# Variants of a minibinder against a DUF1820 family protein

The target was a DUF1820 family protein, or one domain of it. Its binding site comprised strands with neighbouring loops and helical residues.

Target sequence: MGSKPLYKVTFINHGKVYELYARRVGGSHLWGFNEVAELVFDVHDGLVVDPTEERLREEFGNTRVLHLPMQSIVRIEEVEKKGQSAIRDATTGEKVVTPFPVPGKPR

Starting 80-residue minibinder: SPETIYYDAKEGVSIVYISATDKNVKFLFSDGEELIIPAKEGENIKLPDDFNGEIREMDLKIVLSKAKDGNPPYFKLEPQ

In silico complex, binder last:
């Protein structure tokens, strides 16, 4: 019985390079888009908190299907195991680390 | 029959991504605006009450299809 492949999807979003992992990638019914689905995040019971992973989980954790414009996709790689998800500045290549969002603060 | 949603995009605005959840479909635009279309299981997809635009220029129109014959509801973008 074959195991489901794992994909690393790299795409541009607002001048940043996003790296996500997913079990399903393919053509979308939306012309000019690719589908990325069954997104994979680290389990939350780990002892080390990765702020990038948490930021991505907040943005995409409930996403069943992400449709990306084809022109925003840098590459799709089949990989054997999940690495770290990432958000990088597209100009410098430096990792962007954002603090956890502060909800609805009045000031 | 499909229902058509039109979105009046500001000039120079493009779609960054479309994220579908169990309850809605979100469009993120390059100017930071969002369009969220609620879709409920087993119900026809409705336009937002205050939706009054068309996609113009570089234009895509959003076409929604109702669920039928065991297929889930879906949407598509069509060039003008």
């Amino acid at each position: 019985m074959g195991s489901k492949p794992l994909y690393k999807v790299t795409f541009i979003n607002h001048g940043k390079v996003y790296e996500l992992y997913a079990r399903r990638v393919g053509g979308s019914h939306l012309w000019g888009f690719n589908e990325v689905a069954e997104l994979v995040f680290d389990v939350h019971d780990g002892l080390v908190v990765d702020p990038t992973e948490e930021r991505l989980r907040e943005e995409f954790g409930n996403t069943r299907v992400l449709h990306l414009p084809m022109q925003s996709i840098v590459r799709i790689e089949e990989v054997e195991k999940k690495g770290q998800s990432a958000i990088r500045d597209a100009t410098t290549g430096e990792k962007v680390v954002t603090p956890f969002p502060v909800p609805g603060k009045p000031r | 029959s499909p229902e058509t949603i039109y979105y009046d995009a500001k000039e120079g605005v493009s779609i960054v991504y479309i994220s579908a959840t169990d309850k809605n479909v979100k469009f993120l635009f390059s100017d930071g605006e969002e369009l969220i279309i609620p879709a409920k299981e087993g119900e026809n997809i409705k336009l937002p009450d205050d939706f009054n635009g068309e996609i113009r220029e570089m234009d895509l129109k959003i076409v929604l299809s109702k669920a039928k014959d065991g297929n889930p509801p879906y949407f598509k973008l069509e060039p003008q």

The binder's second strand paired with target R64, V65 and H67 through backbone hydrogen bonds. All structures and binding changes were computed, not measured. Each candidate carried binder mutations and was compared with the reference, the best design up to that point.

## 1. V16N

Binder V16, in the second strand, rested against target N13 and H14. With V16N, predicted binding improved, and the candidate became the reference. The pose shifted, and N16 hydrogen-bonded to both residues, suggesting that an amide suited this polar patch better than a hydrocarbon.

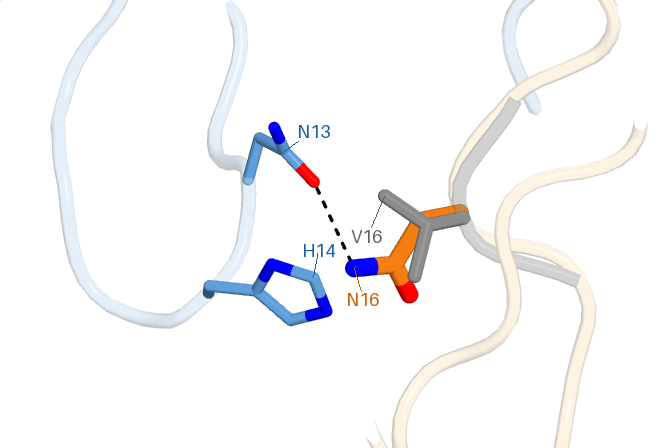
V16N (old side chain gray, new orange) with target N13 and H14 (blue). In every panel, a dashed line is a polar contact in that particular model; the discussion ignores those that don't recur across predictions.

## 2. Y17F and K76I

Second-strand Y17 hydrogen-bonded to target E59 and contacted N13, F60 and L66; seventh-strand K76 touched target H29. As a result of these mutations, much predicted affinity was lost. In a shifted pose, F17 kept the packing without the hydrogen bond, and I76 made no lasting contact. Either loss could have been responsible.

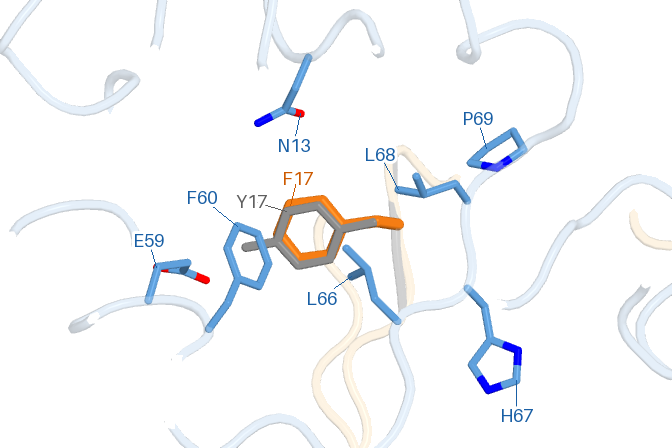
Y17F with target residues including N13, E59, F60 and L66.

## 3. A20I and N71K

Second-strand A20 paired with the backbone of target R64 and V65; loop residue N71 had no persistent contact. Given both mutations, the candidate was expected to roughly equal the reference in binding and was not adopted. The pose shifted, with I20 keeping the pairing and reaching target H67 while K71 stayed unengaged. The added packing brought no evident net benefit here.

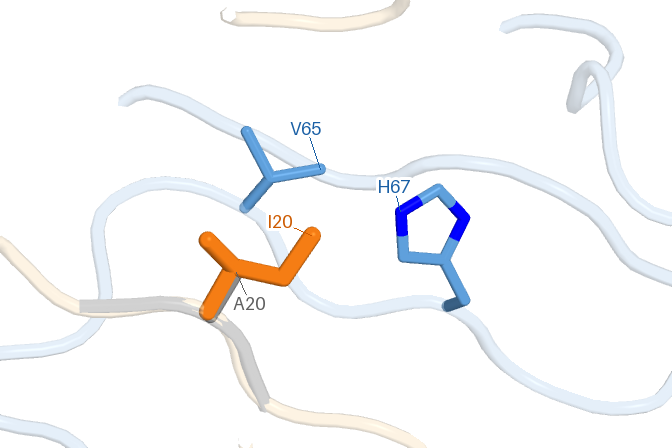
A20I with target V65 and H67.

## 4. I15M and S19H

Loop residue I15 lay against target F33, and second-strand S19 hydrogen-bonded to target T63. Predicted binding weakened sharply, and the binder could not be placed reliably. Histidine may have been too bulky to replace serine, or flexible methionine may have fitted the aromatic ring less well.

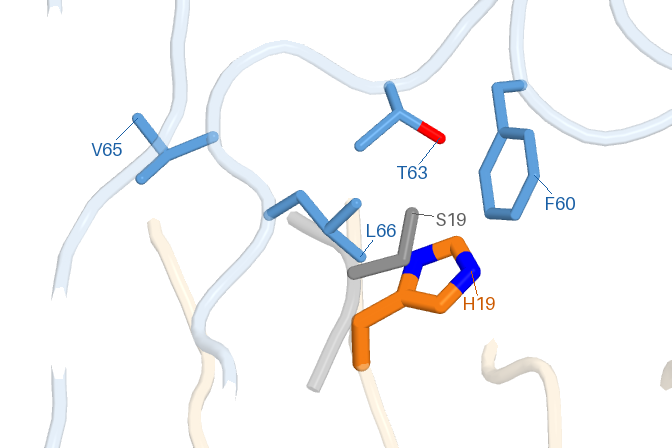
S19H with target F60, T63, V65 and L66.

## 5. D22Y and G32S

Loop residue D22 formed a salt bridge with target R64; the binder's fourth-strand G32 grazed target H14. The mutations cost much of the computed affinity and left the pose uncertain. Losing the negative charge opposite arginine was a plausible cause, although G32S may have contributed.

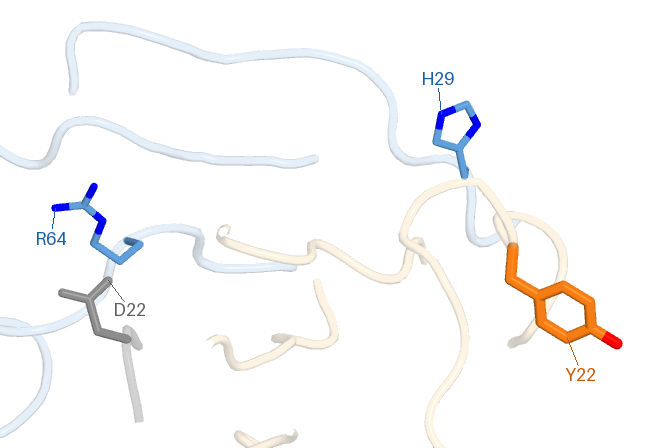
D22Y, overlaid on the reference pose, with target H29 and R64.

## 6. N16P and L28Y

N16 hydrogen-bonded to target N13 and H14, and third-strand L28 leaned on that same histidine. The candidate was expected to fall far short of the reference in binding. No dependable pose emerged. Proline lacks asparagine's hydrogen-bonding groups and may have distorted the strand, while tyrosine may have crowded the histidine.

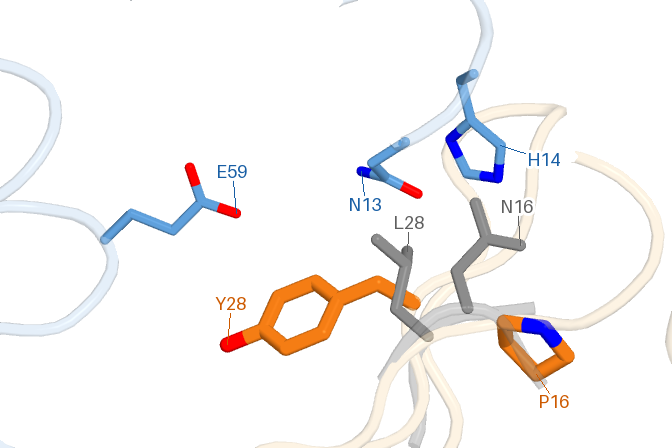
N16P and L28Y with target N13, H14 and E59.

## 7. L28S and F75Y

L28 contacted target H14, whereas seventh-strand F75 had no stable target partner. Modelled binding weakened greatly, leaving the contacts unresolved. Serine may have been too small to reproduce leucine's packing, but its effect was not separated from that of F75Y.

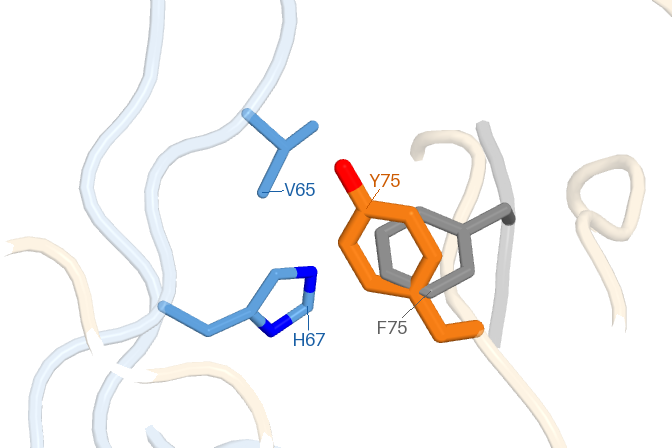
F75Y, overlaid on the reference pose, with target V65 and H67.

## 8. I15E and S19R

I15 covered target F33, and the S19 side chain sat in the pairing strand, where the residue hydrogen-bonded to target T63. These mutations brought a large loss of predicted affinity, with no reliable complex. Charge beside a hydrophobic ring and bulk in place of serine were both plausible liabilities.

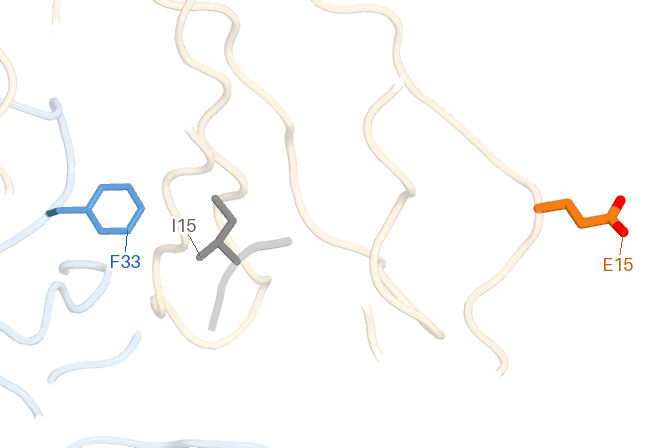
I15E, overlaid on the reference pose, with target F33.

## 9. E43L

Binder E43, in the fifth strand, made no sustained contact with the target. Given E43L, the candidate was expected to bind far less well than the reference. Its placement was uncertain, and the interface contacts did not explain the result.

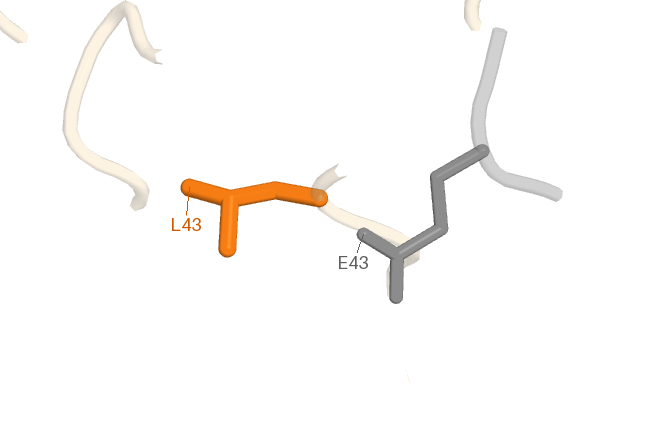
E43L, overlaid on the reference pose, with no target residue near enough to draw.

## 10. D22W and L28Y

D22 paired with the charge of target R64, and L28 sat against target H14. Predicted binding weakened substantially, and no trustworthy pose was found. The aromatic replacements removed a charge and added bulk, either of which may have disrupted the fit.

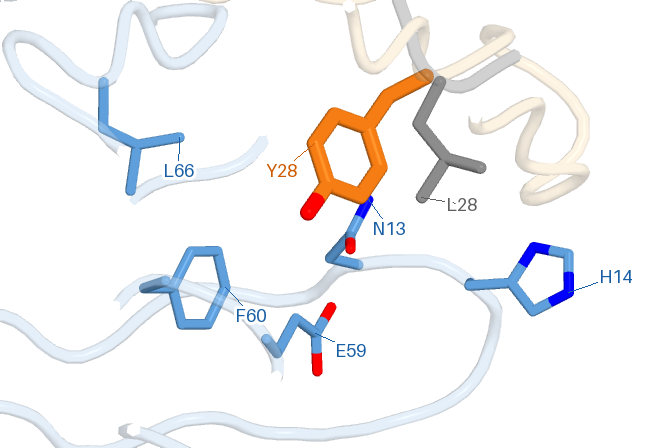
L28Y with target N13, H14, E59, F60 and L66.

## 11. G32T and P73W

Binder G32 only brushed target H14, as loop residue P73 did target R64. As a result of the mutations, computed affinity fell steeply, and the pose was unresolved. Such marginal contacts explained little; replacing glycine or proline may instead have disturbed the binder's backbone.

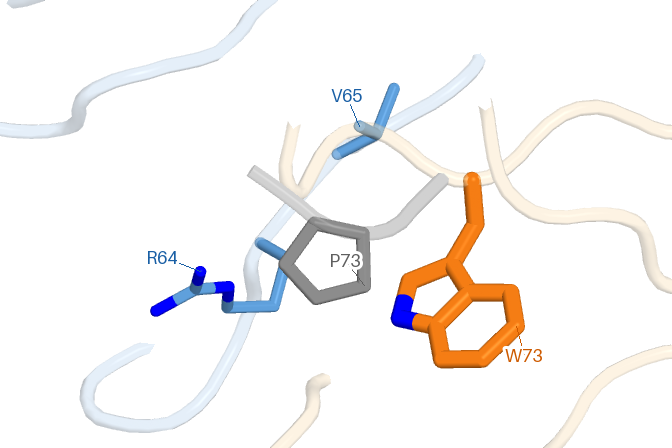
P73W, overlaid on the reference pose, with target R64 and V65.

## 12. K26Q and K76R

Third-strand K26 lay just within reach of target E59, and K76 rested on target H29. The candidate was expected to trail the reference in binding by a wide margin. Its contacts could not be assigned. Glutamine may have removed an attraction to the glutamate, or arginine's broader tip may have fitted poorly.

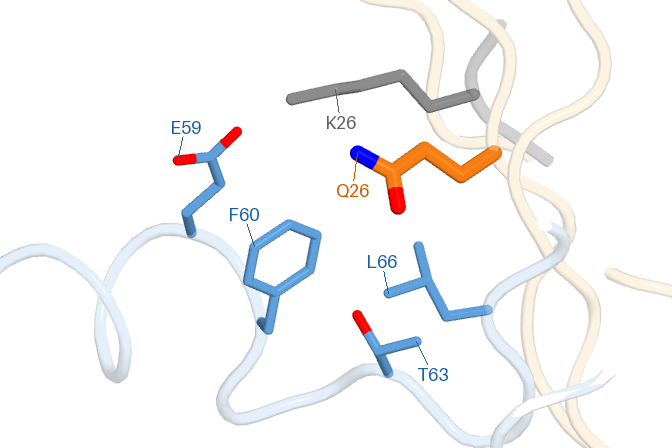
K26Q, overlaid on the reference pose, with target E59, F60, T63 and L66.

## 13. D22T and F29H

D22 held the salt bridge to target R64, and third-strand F29 hydrogen-bonded through its backbone to target H14. Modelled binding was much weaker, with no credible pose. Charge loss was again a possible cause, as was disturbance of the third strand by the more polar histidine.

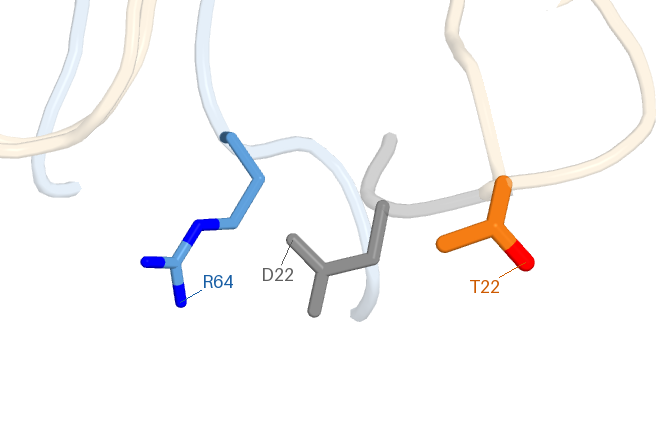
D22T, overlaid on the reference pose, with target R64.

## 14. N16Q and I18S

N16 bonded to target N13 and H14. Second-strand I18 nestled against target F33 and H67 and paired with the latter's backbone. The mutations caused a large drop in predicted affinity and left the binder's position unclear. Serine probably sacrificed hydrophobic packing, and the longer glutamine may have misplaced its amide.

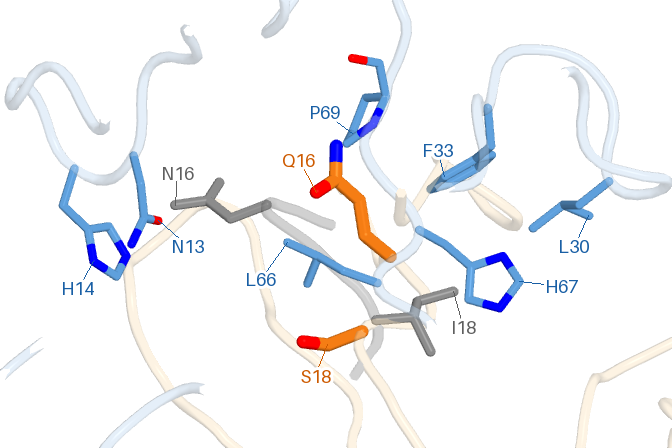
N16Q and I18S, overlaid on the reference pose, with target residues including N13, H14, F33 and H67.

## 15. A20I and E43L

A20 made backbone hydrogen bonds with target R64 and V65, while E43 had no regular target partner. Given both mutations, the candidate was expected to far surpass the reference in binding, and it became the new reference. I20 retained the pairing and added packing against target H67. L43 remained unengaged, but binder R56 gained a hydrogen bond to the backbone of target W31.

These new contacts plausibly helped. However, A20I had made little difference alongside N71K, and E43L alone had been strongly unfavorable. The gain therefore appeared to depend on the combination, for reasons the contacts did not reveal.

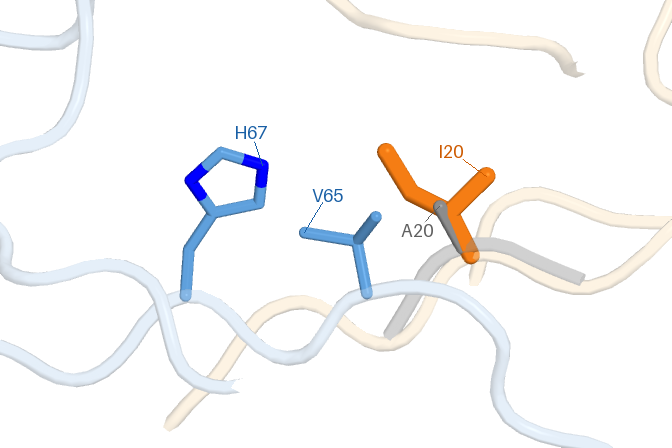
A20I with target V65 and H67.

## 16. D22W and G32Q

In the new reference, D22 still formed its salt bridge with target R64, and binder G32 skimmed target H14. Predicted binding weakened severely, and no pose was well supported. The result was consistent with a need for the charge pair, although G32Q could also have been harmful.

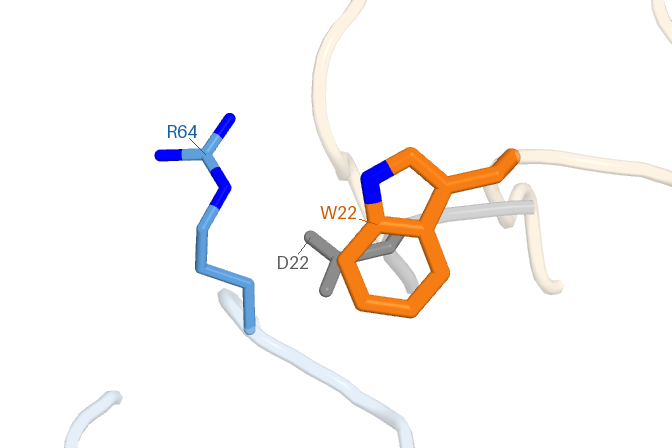
D22W with target R64.

## The best design and the target's preferences

Candidate 15 was the best overall. It carried V16N, A20I and E43L and was predicted to bind far better than the starting design, through a confidently modelled interface.

Final sequence: SPETIYYDAKEGVSINYISITDKNVKFLFSDGEELIIPAKEGLNIKLPDDFNGEIREMDLKIVLSKAKDGNPPYFKLEPQ

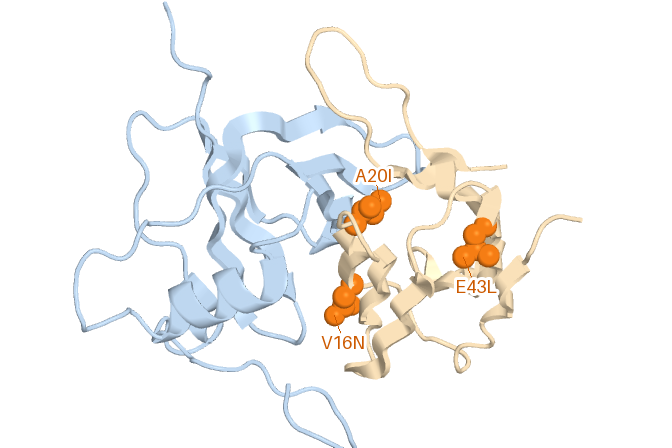
The final complex, with the target pale blue, the binder pale orange and the side chains changed by V16N, A20I and E43L as orange spheres.

The predictions favored a binder strand paired with the backbone of target R64, V65 and H67. Its polar contacts came from asparagine at binder position 16 for target N13 and H14, tyrosine at 17 for target E59, and a small serine at 19 for target T63. The tyrosine also packed against target F60 and L66, while branched hydrophobic residues at 15, 18 and 20 covered target F33 and H67. Nearby, the favored designs kept aspartate at 22 opposite target R64 and leucine at 28 against target H14. Of these preferences, only asparagine at 16 was isolated by a single mutation.

The predictions argued against removing the charge at binder position 22, enlarging 19 or 32, shrinking 18, dropping the hydroxyl at 17, or replacing I15, L28 or K76, though each was tested only alongside another mutation. Leucine at 43 was favored only together with isoleucine at 20.